Interviewer: The target is copper resistance protein C from Xanthomonas campestris pv. juglandis.

Target sequence: HPKLVVSSPVDNATVSAPATINLSFTEKLLPSLSGAELTMTKMPGMEMPPMKVAAKAAPSADGKSLIVTPDKPLSTGTYRLHWRVVSNDTHPVKGSISFSVK

Starting minibinder: DDDDDFFFGFLSEEEEARYFRRFFREARNFSPEFMEYLFRIVFSQMDPEGLAKFMYYFMRFMQ

This is the structural model for those sequences.
């Protein structure tokens, strides 16, 4: 089963608006069956319903990472990236990371 | 498998409606300036489906 090795931003980090969100896994992924969805969960001063942010996910060159690129620069707030990945063992693995943009 | 797919589908329509109902109940107390800021963020960052859902629930629950 693929496992998340590292993410950028790291889970629960507070960072300047990242241009990309990178998820690195232990195994090559099947790109057609793997992906991620970005949601905004907080704005300054309020909790929000999870709201889907426009972003694109693509595999890295070595096939072991998902690279998520928001369509527009992320504003200040808290986000959650939900991911689902499938490797050659065909068993889907899900997870999420959260980060805040200052 | 493309950017338009609902890859995870992590909320049911009923769960989604409950979150938005609660959110817009609190939003009745927001200042006009804060409402403008909220809409600016929503219009700038949400994908078309997310924006459509936000506006749908705004019309249903802010009345």
């Amino acid at each position: 089963h693929p496992k998340l090795v590292v993410s950028s931003p790291v889970d629960n980090a507070t960072v300047s608006a990242p241009a990309t969100i990178n998820l690195s896994f232990t195994e090559k992924l099947l790109p057609s069956l793997s992906g991620a969805e970005l949601t905004m969960t907080k704005m300054p001063g309020m909790e929000m319903p999870p709201m889907k942010v426009a972003a694109k996910a693509a595999p890295s060159a070595d096939g072991k990472s998902l690279i998520v690129t928001p369509d527009k620069p992320l504003s200040t707030g808290t986000y959650r990236l939900h991911w689902r990945v499938v490797s050659n063992d065909t068993h889907p693995v899900k997870g999420s990371i959260s980060f805040s943009v200052k | 498998d493309d950017d338009d797919d609902f890859f995870f589908g992590f909320l049911s329509e009923e769960e989604e409606a409950r979150y938005f109902r609660r959110f817009f109940r609190e939003a009745r107390n927001f200042s006009p300036e804060f409402m403008e800021y909220l809409f600016r963020i929503v219009f700038s960052q949400m994908d078309p489906e997310g924006l459509a859902k936000f506006m749908y629930y705004f019309m249903r629950f802010m009345q």

Designer: All structures and binding outcomes here are computed predictions, with no measurements behind them.

Interviewer: The first round makes D5S and G50S in the binder, where neither old residue has a steady target contact. Is that likely to hurt?

Designer: No, it is predicted to help, so both are kept. S5 only brushes target E37 and K52, but S50, in helix 3, lies against target M51 and K52 and hydrogen-bonds to the K52 backbone. Its hydroxyl, which glycine lacks, may contribute.

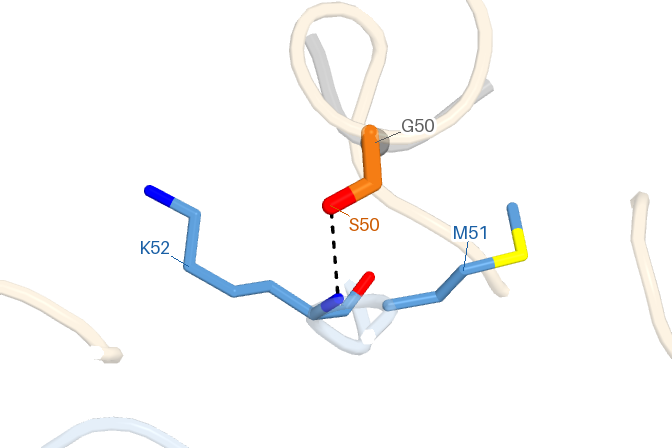
G50S beside target M51 and K52, with the old side chain gray, the new orange and target residues blue. These views use one predicted model apiece and draw its polar contacts as dashes; the description keeps to bonds found in a majority of the models.

Interviewer: Binder F20, in helix 1, rests on target P49 and P50, and S50 has that backbone bond. Weaker or stronger with F20L and S50V?

Designer: Weaker, by prediction, so neither stays. L20 loses steady contact, and V50 only grazes target M51 and K52. Losing either the ring or the hydroxyl could be responsible.

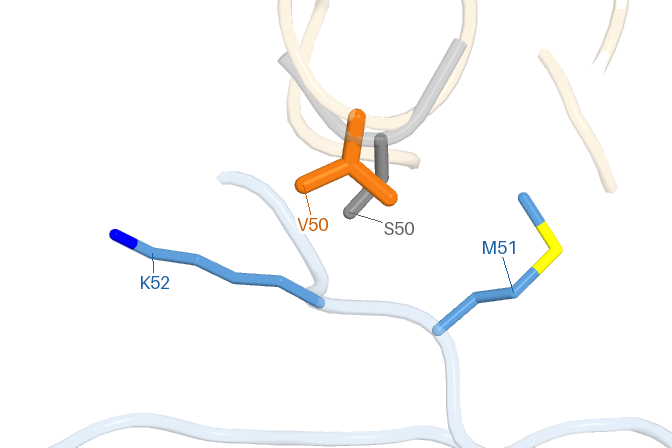
S50V beside target M51 and K52.

Interviewer: Binder I41, in helix 2, skims target S75, while F54, in helix 3, meets target M51. Do I41H and F54W improve or worsen binding?

Designer: They worsen predicted binding greatly and are dropped. No reliable bound arrangement emerges, so contacts cannot explain it. A polar histidine or bulky tryptophan may fit poorly.

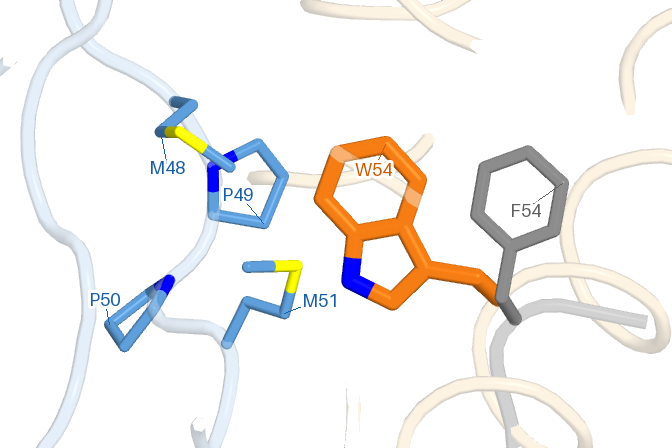
F54W with target M48, P49, P50 and M51.

Interviewer: Binder F20 sits on the target's P49 and P50, and F34, in helix 2, on its M43. What follows from F20W and F34W?

Designer: Decline, as modelled, so the best design so far stands. W20 touches target P49 and M51, while W34 touches target M43 and M46 and bonds to the P44 backbone. However, binder F7, L11 and Y19 all leave target P50, so the larger rings may disturb the surrounding fit.

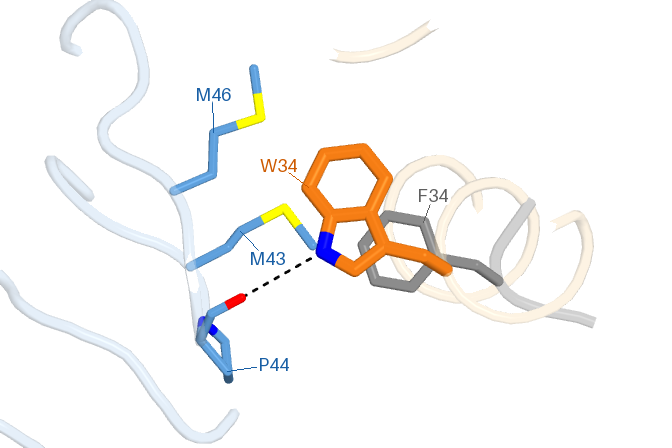
F34W beside target M43, P44 and M46.

Interviewer: Consider F6I and S44D. The binder's loop residue F6 grazes target E37 and H82, and its S44 backbone, in helix 2, bonds to target K72. Is binding raised, lowered or preserved?

Designer: Raised, in the prediction, and both carry forward. I6 nestles against target G35, A36, E37, H82, W83 and R84, and its backbone bonds to E37. D44 hardly reaches target K72. A compact, branched side chain may suit these strands better, though neither mutation is tested alone.

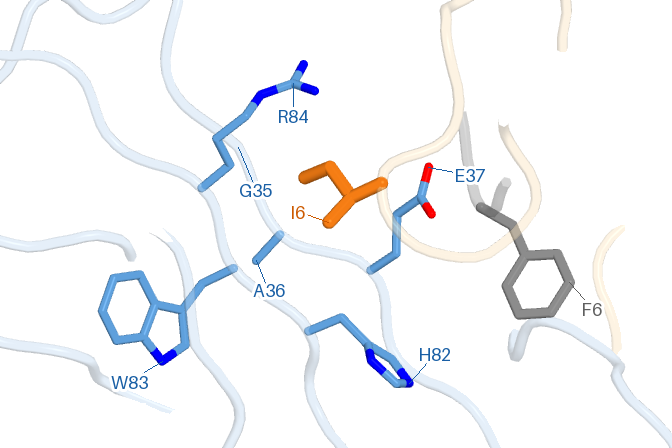
F6I with target G35 to E37 and H82 to R84, the old binder laid onto the new pose.

Interviewer: In the binder's loops, F7 touches target T39, P50 and H82 and bonds through its backbone to target E37, while F30 touches target M46. Would F7I and F30K help or hurt?

Designer: They should help, and both join the best design so far. I7 keeps the bond and contacts target E37, T39, K52 and H82. K30 hydrogen-bonds to the target's G45 backbone. Closer strand packing or lysine's reach to an exposed backbone could explain the gain.

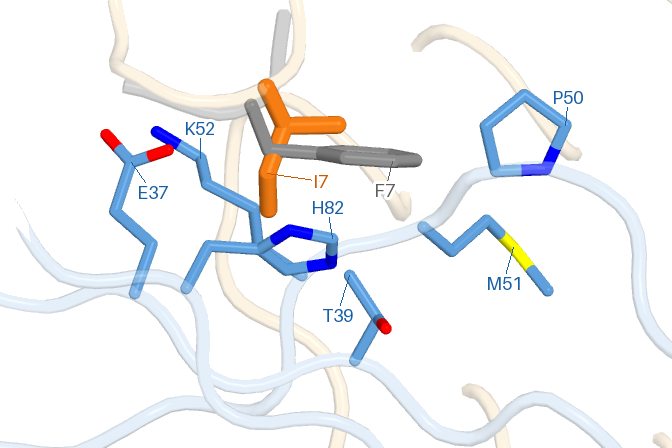
F7I with target E37, T39, P50, M51, K52 and H82.

Interviewer: Binder E26, in helix 1, leans on target M46, and S50 meets target M51 and the K52 backbone. Are E26L and S50W likely to hurt?

Designer: No, predicted binding stays about level, and neither is adopted. L26 still touches target M46, while W50 spreads over target P50, M51 and K52. Broader packing may offset the lost hydrogen bond.

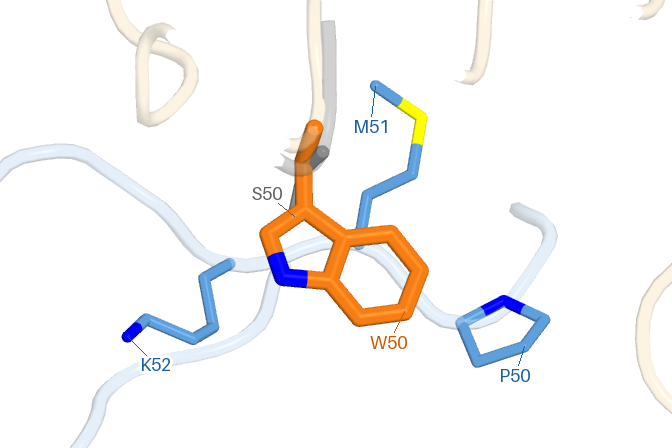
S50W beside target P50, M51 and K52.

Interviewer: Binder loop residue F10 has no lasting contact, and I41 touches target M40 and M43. Weaker or stronger with F10W and I41V?

Designer: Neither, as computed, so they are left out. W10 finds no steady partner, and the shorter V41 keeps only target M40. Reaching target M43 from here seems dispensable.

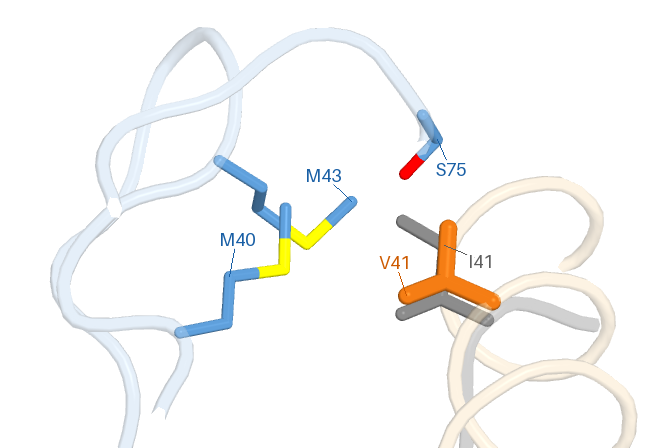
I41V with target M40, M43 and S75.

Interviewer: Binder loop residue F8 lies against target P50 and K52, and F20 against target P49 and M51. Do F8W and F20S improve or worsen binding?

Designer: They worsen it sharply in the prediction and are discarded. W8 moves to target P49, S20 loses contact, and binder L11 and Y19 leave target P50. All three rounds replacing F20 fare worse, suggesting that phenylalanine fits this nonpolar patch, although each includes a second mutation.

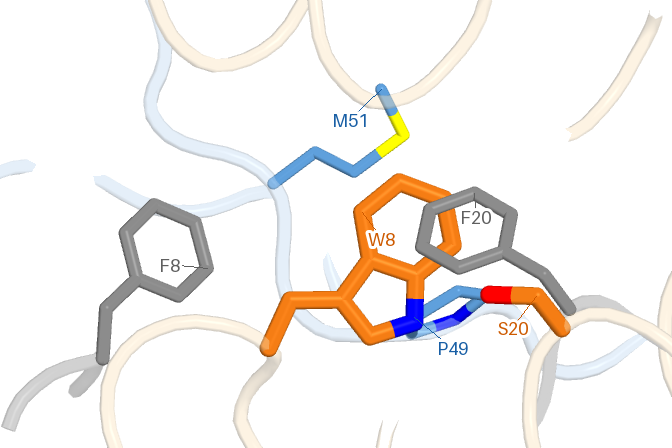
F8W and F20S with target P49 and M51, the old binder laid onto the new pose.

Interviewer: Binder F8 again starts on target P50 and K52, and Y37, in helix 2, covers target M43 and P44. What is the effect of F8D and Y37D?

Designer: None to speak of is predicted, so neither stays. D8 forms a salt bridge with target K94, while D37 just skims target M43. The charge pair may compensate for lost aromatic packing.

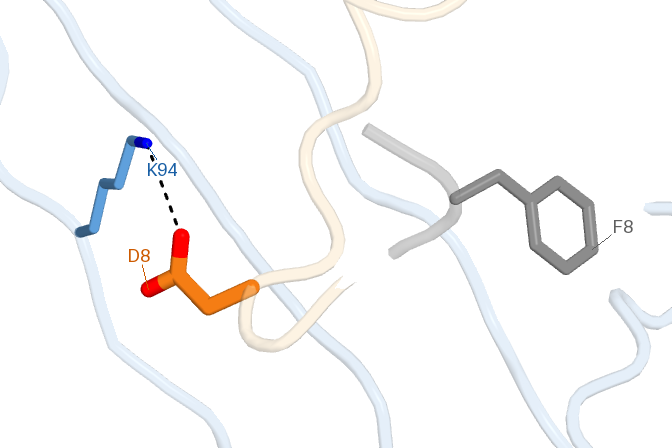
F8D with target K94, the old binder laid onto the new pose.

Interviewer: Consider F23L and D44Y. Binder F23, in helix 1, spans target M46 through P49, and D44 grazes target K72. Is binding raised, lowered or preserved?

Designer: Preserved, as modelled, and the design stays as it is. L23 retains target M46 and P49, while Y44 packs against and hydrogen-bonds with target K72 and P73. A loss at one site may cancel a gain at the other.

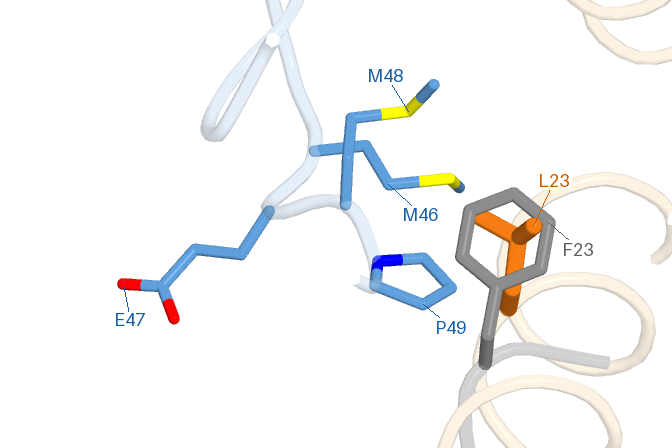
F23L beside target M46, E47, M48 and P49.

Interviewer: Neither binder F10 nor E13, in helix 1, holds a steady target contact. Would F10E and E13P help or hurt?

Designer: Neither, really, by prediction, and they are not retained. The new residues also make no lasting contact, which probably explains the tolerance.

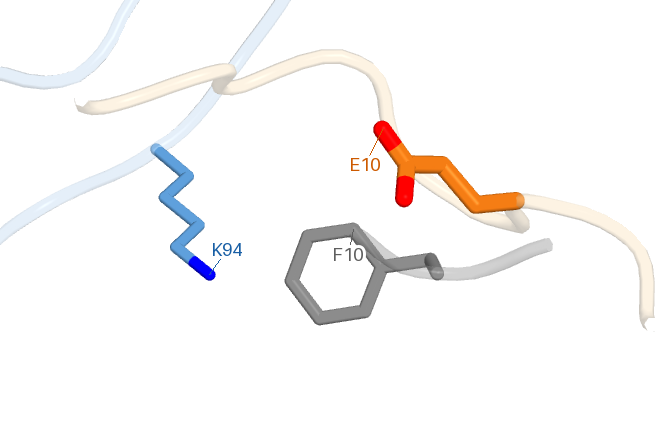
F10E with target K94.

Interviewer: Binder F8 touches target P50 and K52. Binder Q45, in helix 2, hydrogen-bonds to target S75 and Y79 and pairs backbones with target A54. Are F8D and Q45L likely to hurt?

Designer: Yes, they are predicted to hurt, so the pair is dropped. D8 bridges to target K94 again, and L45 keeps only the backbone bond. Leucine cannot replace glutamine's polar bonds, but packing on target P50 and M51 also thins, so the cause is uncertain.

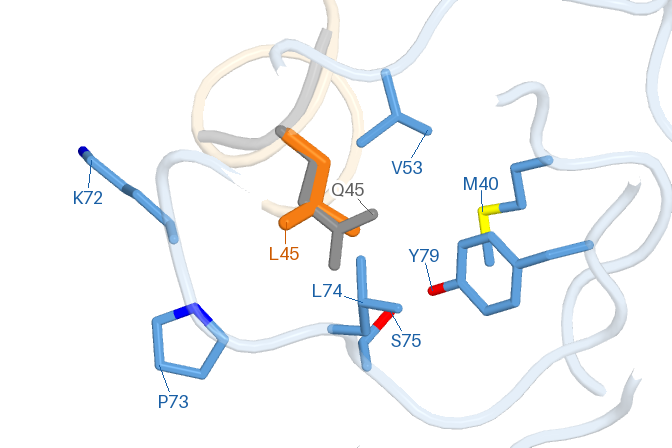
Q45L with nearby target residues including M40, V53, S75 and Y79.

Interviewer: Binder L38, in helix 2, touches target M43 and M48, and E49, in helix 3, forms a salt bridge with target K52. Weaker or stronger with L38M and E49Q?

Designer: Weaker, as computed, so neither is kept. M38 touches only target M43, and uncharged Q49 has no steady partner. The lost bridge may matter, but it also disappears in the neutral F10W and I41V round, so it is unlikely to be the whole explanation.

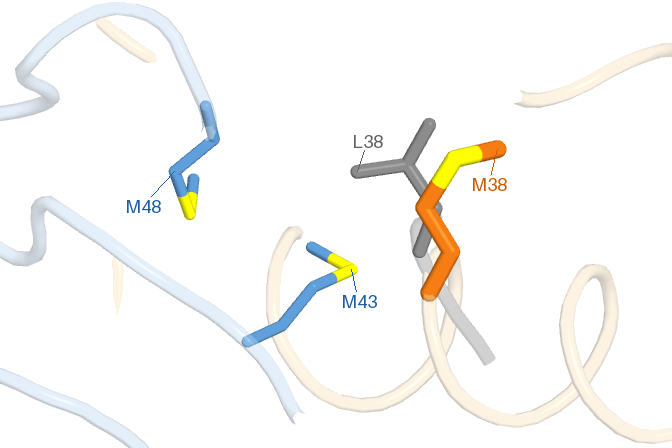
L38M beside target M43 and M48.

Interviewer: Binder I7 contacts target E37, T39, K52 and H82, and Y19, in helix 1, touches target P50. Do I7F and Y19E improve or worsen binding?

Designer: Neither; the prediction looks neutral, so I7 and Y19 remain. Both new residues touch target P50, and F7 gives up the strand contacts. New bonds from binder D3 and D4 to target K94 and R84 may compensate. This cautions against crediting the earlier gain to isoleucine alone.

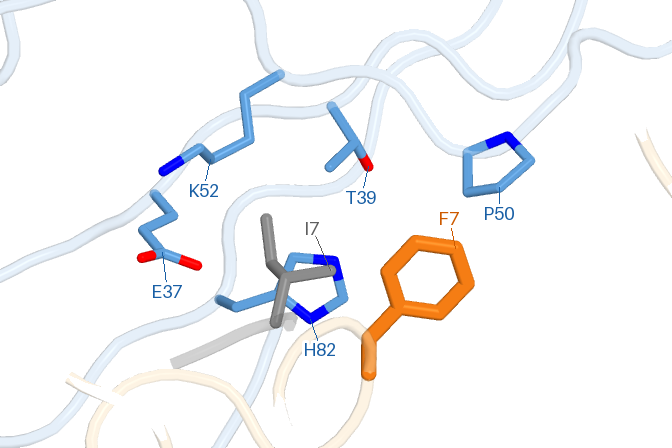
I7F with target E37, T39, P50, K52 and H82.

Interviewer: Binder F34 rests on target M43 and M46, and Q45 bonds to target A54, S75 and Y79. What follows from F34Y and Q45L?

Designer: Improvement is predicted, and both are kept. Y34 lies along target P44, G45 and M46 and hydrogen-bonds to the P44 backbone. L45 retains only its backbone bond to target A54. Since Q45L also appears in a losing pair, tyrosine is the likelier contributor, though unproven. W34 bonds to that backbone in a losing pair too, so the bond alone guarantees nothing.

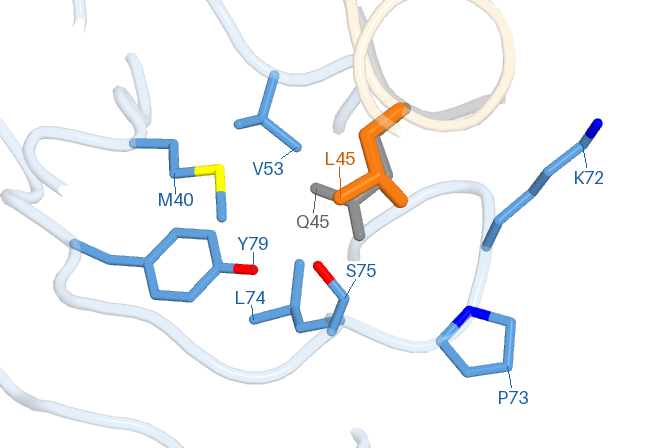
Q45L with target M40, V53, K72 to S75 and Y79.

Interviewer: Which design is best overall?

Designer: The one carrying D5S, F6I, F7I, F30K, F34Y, S44D, Q45L and G50S. It is predicted to bind far better than the start, with a confidently modelled interface.

Final sequence: DDDDSIIFGFLSEEEEARYFRRFFREARNKSPEYMEYLFRIVFDLMDPESLAKFMYYFMRFMQ

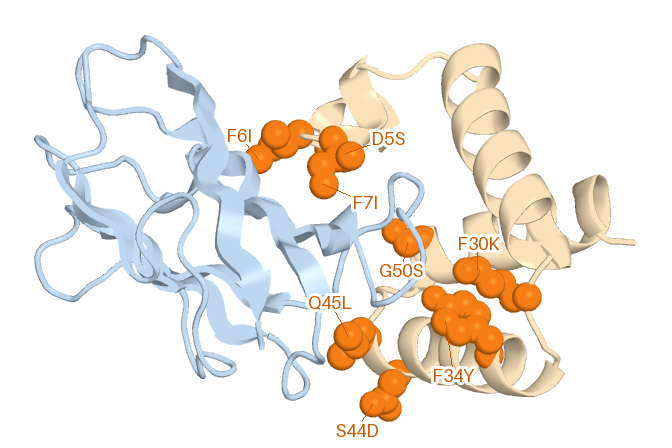
The final complex, with the target pale blue, the binder pale orange and side chains that differ from the start as orange spheres.

Interviewer: What does this target want from a binder?

Designer: The predictions favor nonpolar cover for the target's methionine- and proline-rich stretch from M40 to M51, supplied by binder F20, F23 and F54 together with L38, I41, V42 and the binder's own M46. Along the target's strands, they favor branched hydrophobic residues at binder 6 and, less clearly, 7, with backbone bonds to target E37.

Around that packing, they favor side chains that can hydrogen-bond to the target's backbone: binder K30, Y34 and S50 reach target G45, P44 and K52, respectively. Acidic binder D47 and E49 pair with target K52, and binder 45 and 47 pair backbones with target A54 and K52.

Binder positions 10 and 13 look tolerant. The predictions argue against making F20 smaller or larger, and against combining I41H with F54W, L38M with E49Q, or F8D with Q45L. Because mutations always come in pairs here, each single-position preference remains an inference.